The binder in these trials covered a surface of the Bacillus Fe-S cluster assembly iron-binding protein IscA made of several beta strands, part of a helix and the adjoining loops. That surface mixed glutamates with hydrophobic side chains. The binder was a nanobody of 119 residues, with CDR1, CDR2 and CDR3 as its variable loops.

Target sequence: MFTITNAAQEVLERAIKQEQQNEDEKLYVRLAIGISSCTPQLLTLSLEEKPIRGDQVYPFDHIDILIHEDEFKYFHHKQLDYIRDALGEARFQLIKL

Starting nanobody: QVKLQESGGGLVQPGESLTLSCAVSVRILRINVLGWYRQAPGKQREMVASINPLFYEKYLDSVKGRFTVSRDNTKNTVKLQMNSLKPEDTAIYYCNANKFLSGDEEDYWGQGTQVTVSS

The two are predicted to dock like this:
């Protein structure tokens, strides 16, 4: 099961409103796990105009989230939250349910 | 496939400013991290500034307060405003885009633009 907090949804809804070309444009939030030779595994986010093959759409009250089927294992029993860390910097974080 | 094209490099005097621009072939809101790297002769390429379209900017310590990364979604560009330029900022500057899908990193680079600050 994958869920999001109200705090995360509110921030993502604002981001969509800032980026959409008009109120009628549908934007999705893609969640992904970044893996590179130079950085540790990191949660990343982007916006998309439409799903691609292999995407699962997770509808919430005000936003839709995309997770690609190859990445389901990273999001199983997780909740997306929006927090400020010990340095006061805002970030998204996956929390175990 | 994401294509990147830098512009705005040139020769300047110490203390002057330049604005680099990078044209991106897709809407930049789709890219997880956009950034600027530089490489001086005989040195390793280093990250100068990066921007996640939704969340935050990062900077190399030696450019903090002088350089600002920004984006323009309407023009599909990312910019680097470089103020108070110093001779040590002389390098080829590269635009970079990282896109993550299905756990794999897709890493795209421009051809670079030369910035020279006279000594």
């Amino acid at each position: 099961m994958f869920t999001i907090t109200n705090a995360a949804q509110e921030v993502l809804e604002r981001a969509i409103k800032q980026e959409q070309q008009n109120e009628d444009e549908k934007l999705y939030v893609r969640l992904a796990i970044g893996i590179s030779s130079c950085t540790p595994q990191l949660l990343t986010l982007s916006l998309e105009e439409k799903p691609i093959r292999g995407d699962q759409v997770y509808p919430f009250d005000h936003i839709d989230i995309l997770i690609h089927e190859d990445e389901f294992k990273y999001f199983h029993h997780k909740q997306l939250d929006y927090i400020r860390d010990a340095l006061g910097e805002a970030r998204f974080q996956l929390i175990k349910l | 496939q994401v294509k990147l094209q830098e512009s705005g490099g040139g020769l300047v005097q110490p203390g002057e400013s330049l604005t680099l621009s990078c044209a991106v072939s897709v809407r930049i809101l789709r890219i997880n991290v956009l950034g600027w790297y530089r490489q001086a002769p005989g040195k390793q390429r280093e990250m100068v500034a990066s921007i996640n379209p939704l969340f935050y900017e990062k900077y190399l310590d030696s450019v903090k307060g002088r350089f600002t990364v920004s984006r323009d979604n309407t023009k599909n560009t990312v910019k680097l405003q470089m103020n108070s330029l110093k001779p040590e900022d002389t390098a080829i500057y590269y635009c970079n885009a990282n896109k993550f899908l299905s756990g794999d990193e897709e890493d795209y680079w421009g051809q670079g633009t030369q910035v020279t600050v006279s000594s």

All structures and binding effects described here were inferred by computation, and none was observed in an experiment. Residues are numbered sequentially along each chain, without an antibody numbering scheme. Each trial was compared with the baseline, the best design up to that point.

Trial 1 made F100K+L101P+G103S in CDR3. The binder's Phe100 had rested on the target's Gly34 and Thr44, Leu101 had lain against target Arg30 and Ile52, and the backbone of Gly103 had hydrogen-bonded to target Glu71. The variant was predicted to bind more weakly. No reliable pose emerged, but a charge in place of a ring and a proline within the loop could each have disturbed the fit.

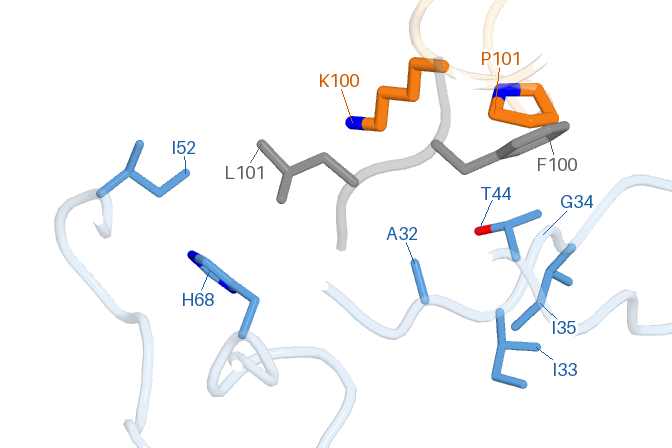
F100K and L101P near target Gly34, Thr44 and Ile52, with old side chains in gray, new ones in orange and target residues in blue. Each close-up shows one of several predicted models, with close polar atoms joined by dashes; the text follows the consensus of the predictions, so the two can differ.

Trial 2 combined R27Y+K99R+F100Q. In CDR1, Arg27 had formed salt bridges with the target's Glu25 and Glu49, hydrogen-bonded to its Glu19 backbone and leaned on its Gln21. Lys99 had paired with target Glu48, and Phe100 had covered target Gly34 and Thr44. The calculation strongly disfavored this set and could not place it with confidence. Losing a positive charge among glutamates was one plausible cause.

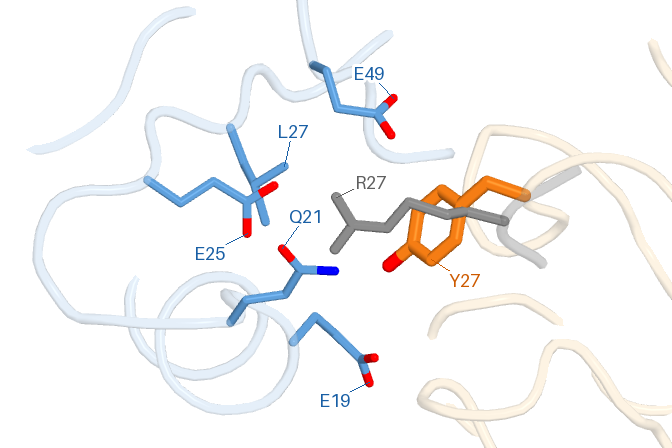
R27Y, overlaid on the earlier design's pose, with target Glu19, Gln21, Glu25 and Glu49.

In trial 3, R27W+L101D replaced the arginine that bridged target Glu25 and Glu49 and the leucine beside target Arg30 and Ile52. These mutations were expected to hurt badly, and the pose was uncertain. Both made the binder more negative, which probably suited this acidic surface poorly.

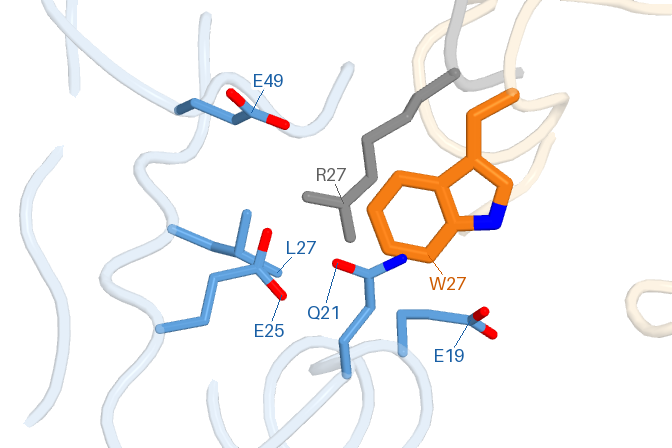
R27W beside target Glu19, Gln21, Glu25 and Glu49.

Trial 4 tried F100L+L101I+S102L. The binder's Phe100 had contacted target Gly34 and Thr44, Leu101 target Arg30 and Ile52, and Ser102 target His68 and Asp70. The result was inferior by the score, with no dependable pose. Side-chain shape may have mattered more here than hydrophobicity alone.

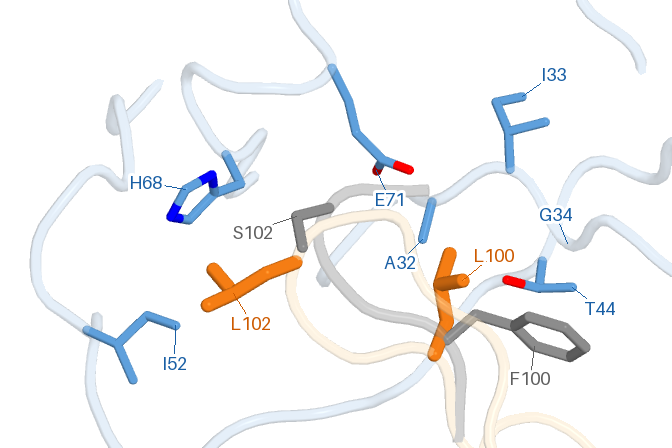
F100L and S102L with target Gly34, Thr44, His68 and Glu71.

Trial 5 made only G103F, at the glycine whose backbone bonded to the target's Glu71. This was predicted to weaken binding. The placement was unreliable, though a large ring might have crowded the loop or ruled out a backbone shape open to glycine.

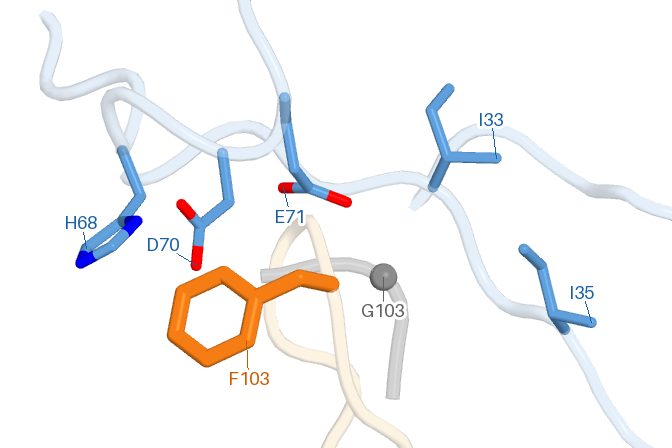
G103F, overlaid on the earlier design's pose, near target His68, Asp70 and Glu71.

Trial 6 introduced R30Y, where the binder's own Arg30 had formed a salt bridge with the target's Glu49. The calculation disfavored it and left the pose unresolved. Since this was the only mutation, it suggested that the arginine was useful, probably for its charge.

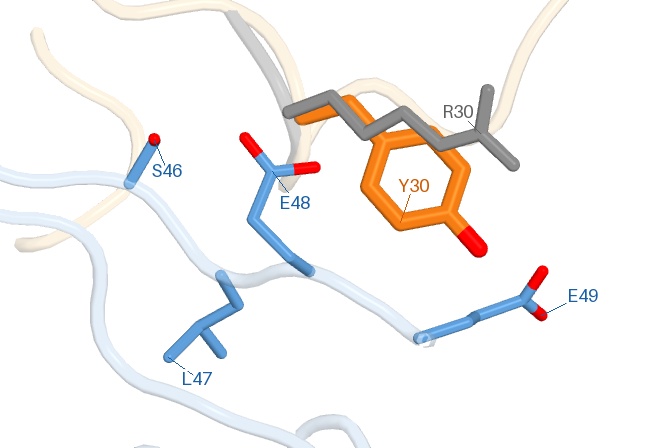
R30Y beside target Glu48 and Glu49.

Trial 7, R27Q+F55Q+E105V, reached all three loops. Arg27 had paired with target Glu25 and Glu49, Phe55 had sat against target Leu45 and Phe92, and Glu105 had only grazed target Ile35 and Ser36. Much weaker binding was predicted, without a trustworthy pose. Glutamine could offer hydrogen bonds, but neither arginine's charge nor phenylalanine's nonpolar face, and either loss may have counted.

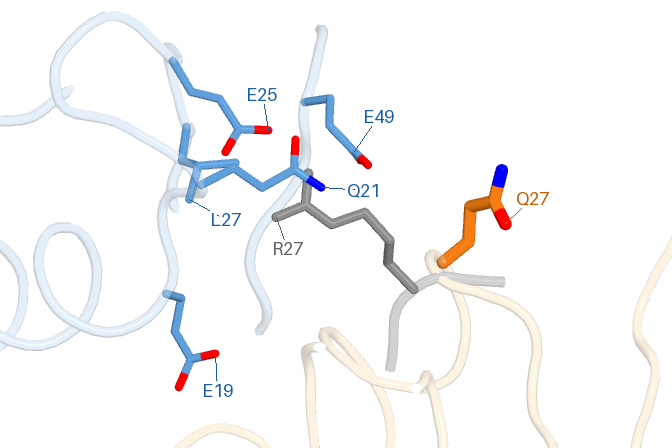
R27Q, overlaid on the earlier design's pose, with target Glu19, Glu25 and Glu49.

Trial 8 made R27F+L29P. Next to the salt bridges of Arg27, the binder's Leu29 had nestled against target Leu27 and Leu47 and shared a backbone hydrogen bond with Leu47. The pair was far inferior by the score, and its position on the target was uncertain. Proline has no backbone NH, so it may have spoiled that pairing while phenylalanine removed the charge.

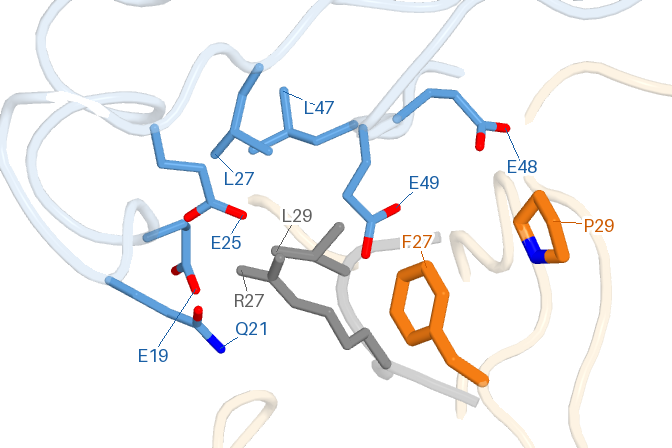
R27F and L29P, overlaid on the earlier design's pose, with target Glu25, Leu27, Leu47 and Glu49.

Trial 9 used R27G+L29T+E105V, altering the arginine at the target's glutamates, the leucine on target Leu27 and Leu47, and the glutamate that brushed target Ile35 and Ser36. A large loss of affinity was predicted, with no firm pose. That glycine fared poorly too suggested that bulk at position 27 was not the whole problem.

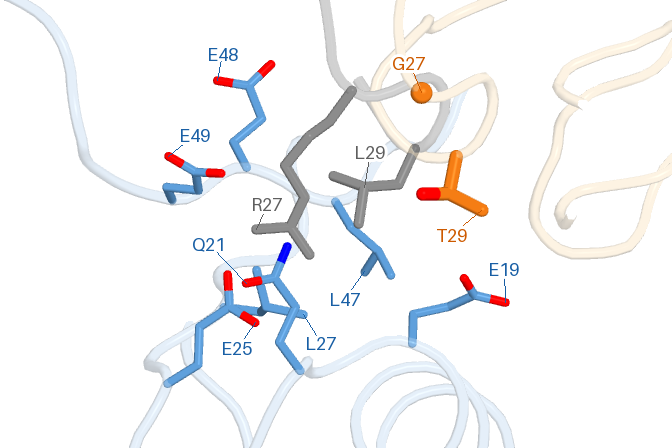
R27G and L29T with target Glu25, Leu27, Leu47 and Glu49.

Trial 10 made S102G alone, removing a side chain that had touched the target's His68 and Asp70. The design was predicted to bind more tightly and became the baseline. The backbone of Gly102 now hydrogen-bonded to target Glu71. Glycine's small size and flexibility probably let the loop settle against that carboxylate.

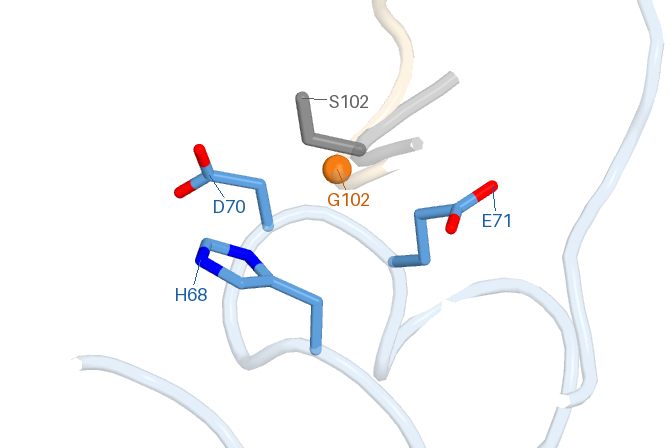
S102G with target His68, Asp70 and Glu71.

Trial 11 combined F55G+F100Y+L101V. Phe55 had lain on target Leu45 and Phe92, Phe100 on target Gly34 and Thr44, and Leu101 on target Arg30, Ile52 and His68. The combination was expected to hurt considerably. It gave no credible pose, although deleting the CDR2 ring could have left a hydrophobic patch uncovered.

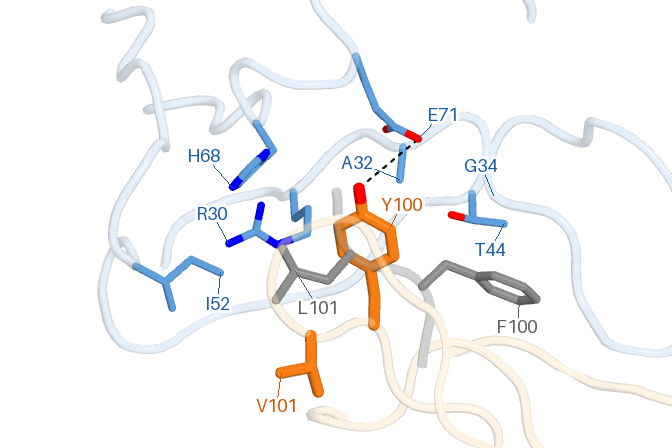
F100Y and L101V with target Arg30, Gly34, Thr44 and Ile52.

Trial 12 made P53V+F100Y+L101V, joining the same CDR3 mutations to one at Pro53, which had no steady target contact. The calculation favored this design, and all three mutations were carried forward. Val53 lay against target Leu45 and Leu47, Tyr100 still covered Gly34 and Thr44, and Val101 retained only target Arg30. The binder's Tyr56 also gained a hydrogen bond to target Tyr82. The contrast with trial 11 pointed to CDR2, where added hydrophobic packing may have helped, F55G may have hurt, or both.

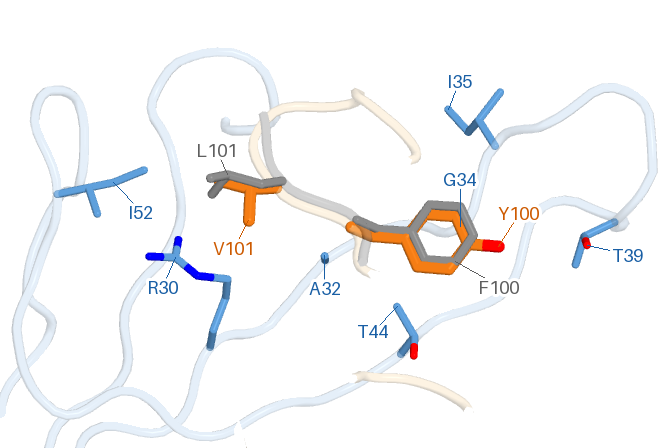
F100Y and L101V with target Arg30, Ala32, Gly34 and Thr44.

Trial 13 tested L29V+L54I+G102L. Leu29 had contacted target Glu19, Leu27 and Leu47, Leu54 had rested on target Phe92, and Gly102 had bonded to target Glu71. The variant was predicted to bind much more weakly. Val29 kept the backbone bond to Leu47 but lost Leu27, Ile54 added target Ala15, and Leu102 touched target His68 without the Glu71 bond. Binder Asn32 lost its hydrogen bond to target Thr44, Val101 left target Arg30, and Tyr56 switched from target Tyr82 to Glu89. The new packing apparently did not repay these losses.

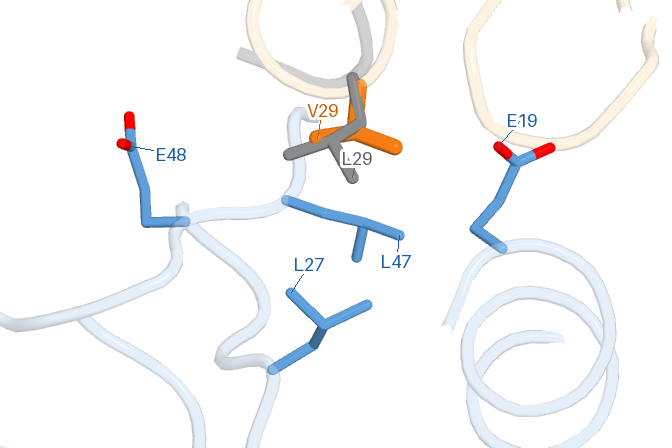
L29V with target Glu19, Leu27 and Leu47.

Trial 14 brought in R27H+F55Y+G103H. Arg27 still bridged target Glu25 and Glu49, while Phe55 now only skimmed target Gln18 and Glu19, and Gly103 scarcely reached target Glu71. This set was strongly disfavored by the calculation, and no pose could be trusted. Histidine, shorter and mostly neutral, was probably a poor substitute for arginine.

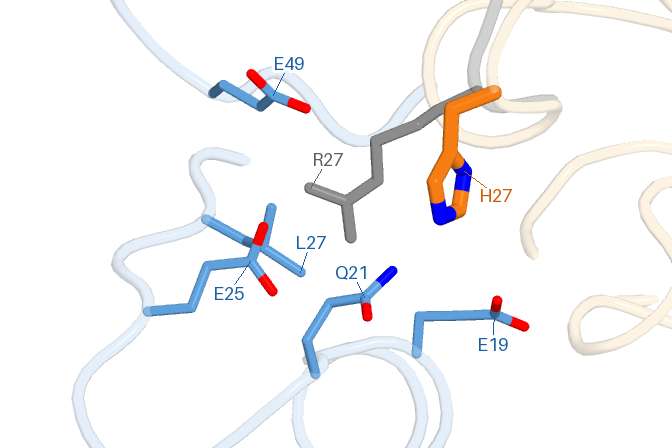
R27H with target Glu19, Gln21, Glu25 and Glu49.

Trial 15 made N52D+E105R. The binder's Asn52 had no consistent contact, and Glu105 lay lightly against target Ile35 and Ser36. The pair was superior by the score and joined the baseline. Neither new residue held a steady contact, and several interactions disappeared, including the salt bridge from framework Arg71 to target Glu19 and the bond from Tyr56 to target Tyr82. The contacts did not explain the gain.

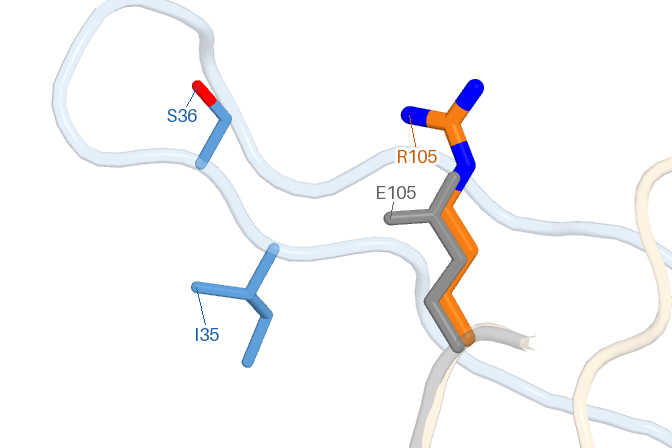
E105R near target Ile35 and Ser36.

Trial 16 combined I31L+F55N+D107E. Ile31 and Asp107 had made no lasting contact, and Phe55 had only grazed target Glu19. These mutations were predicted to strengthen binding and were retained. Leu31 brushed target Ser46, Asn55 brushed target Gln18, and Glu107 stayed clear. Elsewhere, Arg71 regained target Glu19, Val53 gained packing on target Leu47, and Lys99 hydrogen-bonded to target Ser46. The benefit may therefore have been indirect, through better seating of other residues.

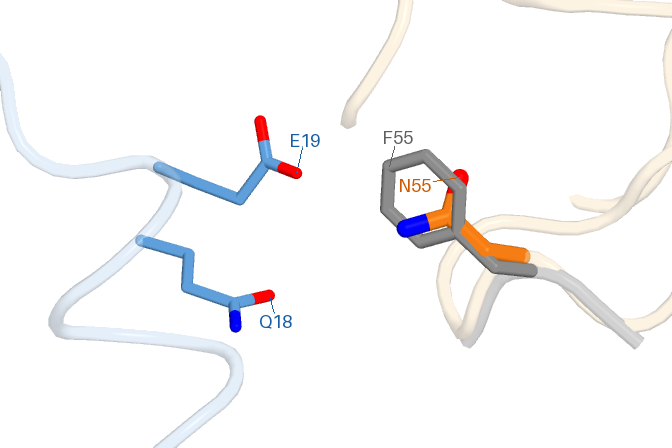
F55N near target Gln18 and Glu19.

Trial 17 made L29I+R30Y+G102E. Leu29 had held target Leu47 by side chain and backbone, binder Arg30 had paired with target Glu49, and Gly102 had bonded to target Glu71. The design was far inferior by the score. Ile29 kept its hold and added target Glu19 and Leu27, Tyr30 traded the salt bridge for a hydrogen bond and packing, and Glu102 touched target Ile52 and His68 but lost Glu71. Removing a positive charge and adding a negative one near target carboxylates likely outweighed the extra contacts.

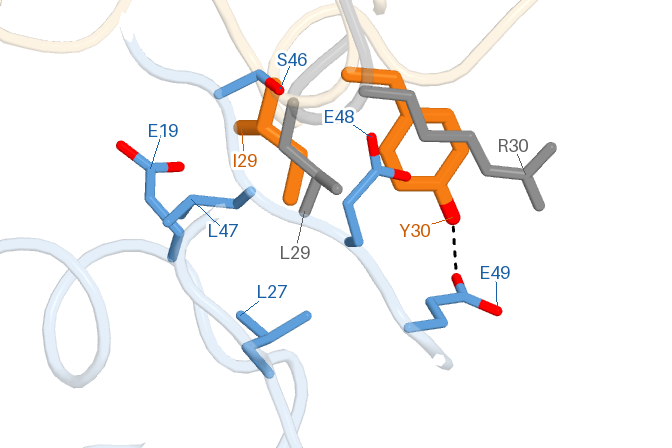
L29I and R30Y with target Glu19, Leu27, Leu47 and Glu49.

Trial 18, R27F+V101Q+G102L, replaced the arginine paired with target Glu25 and Glu49, the valine against target Arg30, and the glycine bonded to target Glu71. Binding was predicted to weaken sharply, and the pose remained in doubt. The changes at 27 and 102 had both appeared in earlier losing designs, so either could have contributed.

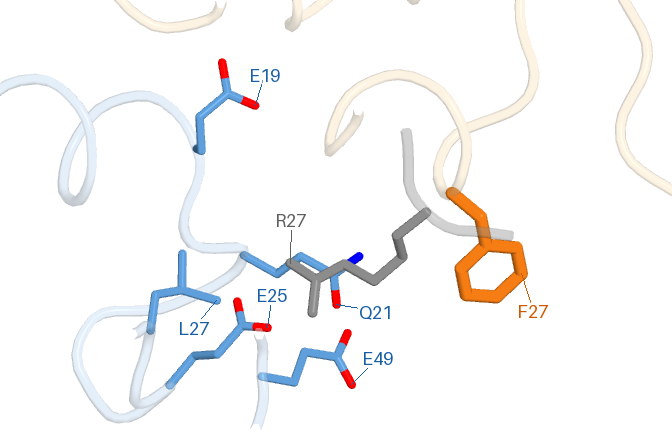
R27F with target Glu19, Gln21, Glu25 and Glu49.

Trial 19 made L29A+Y56K. Leu29 had packed and backbone-paired with target Leu47, and Tyr56 had made only faint contact with target Glu89. Predicted binding was essentially unchanged, so the baseline stayed. Ala29 kept the backbone bond and touched target Glu19 and Leu47, while Lys56 hydrogen-bonded to the backbone of target Ala90. The main chain at 29 may have mattered more than side-chain size, unless Lys56 offset a loss.

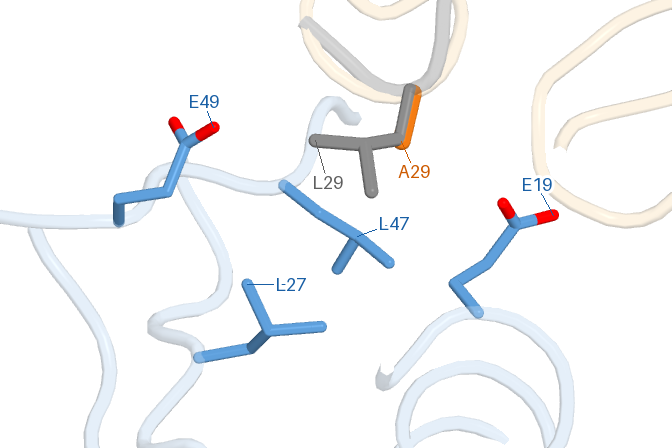
L29A with target Glu19, Leu27 and Leu47.

The best design overall came from trial 16 and carried I31L+N52D+P53V+F55N+F100Y+L101V+S102G+E105R+D107E. It was predicted to bind much more tightly than the starting nanobody, and its modelled interface was confident.

Final nanobody: QVKLQESGGGLVQPGESLTLSCAVSVRILRLNVLGWYRQAPGKQREMVASIDVLNYEKYLDSVKGRFTVSRDNTKNTVKLQMNSLKPEDTAIYYCNANKYVGGDREEYWGQGTQVTVSS

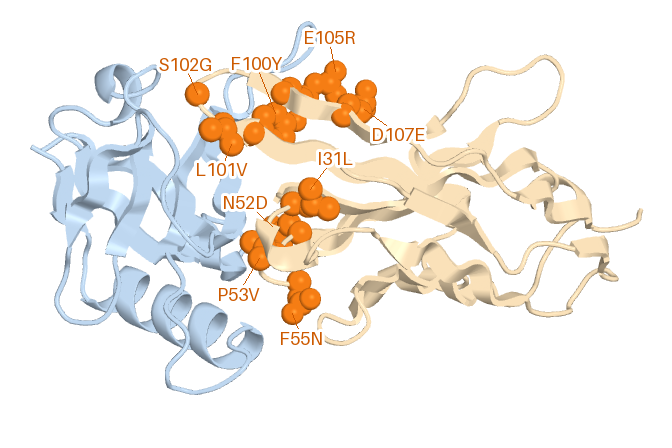
The final complex, with the target in pale blue, the binder in pale orange and side chains that differ from the start as orange spheres.

For this target, the predictions favored positive side chains facing the glutamates: binder Arg27 at Glu25 and Glu49, and binder Arg30 at Glu49. Every design lacking Arg27 fared far worse, although it was never mutated alone. The final model also paired binder Lys99 with target Glu48, despite the like charge of target Arg30 nearby, and set framework Arg71 and Asn73 against target Glu19.

Along the target's strands, the favored arrangement had a backbone bond from binder position 29 to Leu47, and hydrogen bonds from binder Asn32 to Thr44 and the Leu45 backbone. Hydrophobic binder residues covered the nonpolar patches, with Val53 on Leu45 and Leu47 and Leu54 on Phe92. In CDR3, the predictions favored an aromatic ring at 100 over target Gly34 and Thr44, a compact hydrophobic residue at 101 against target Arg30, and glycine at 102, its backbone bonded to target Glu71.

The clearest changes to avoid, by these predictions, were tyrosine in place of binder Arg30 and phenylalanine at 103, each tested alone. Combined mutations also argued against replacing Arg27, putting proline at 29 or 101, and placing leucine or glutamate at 102.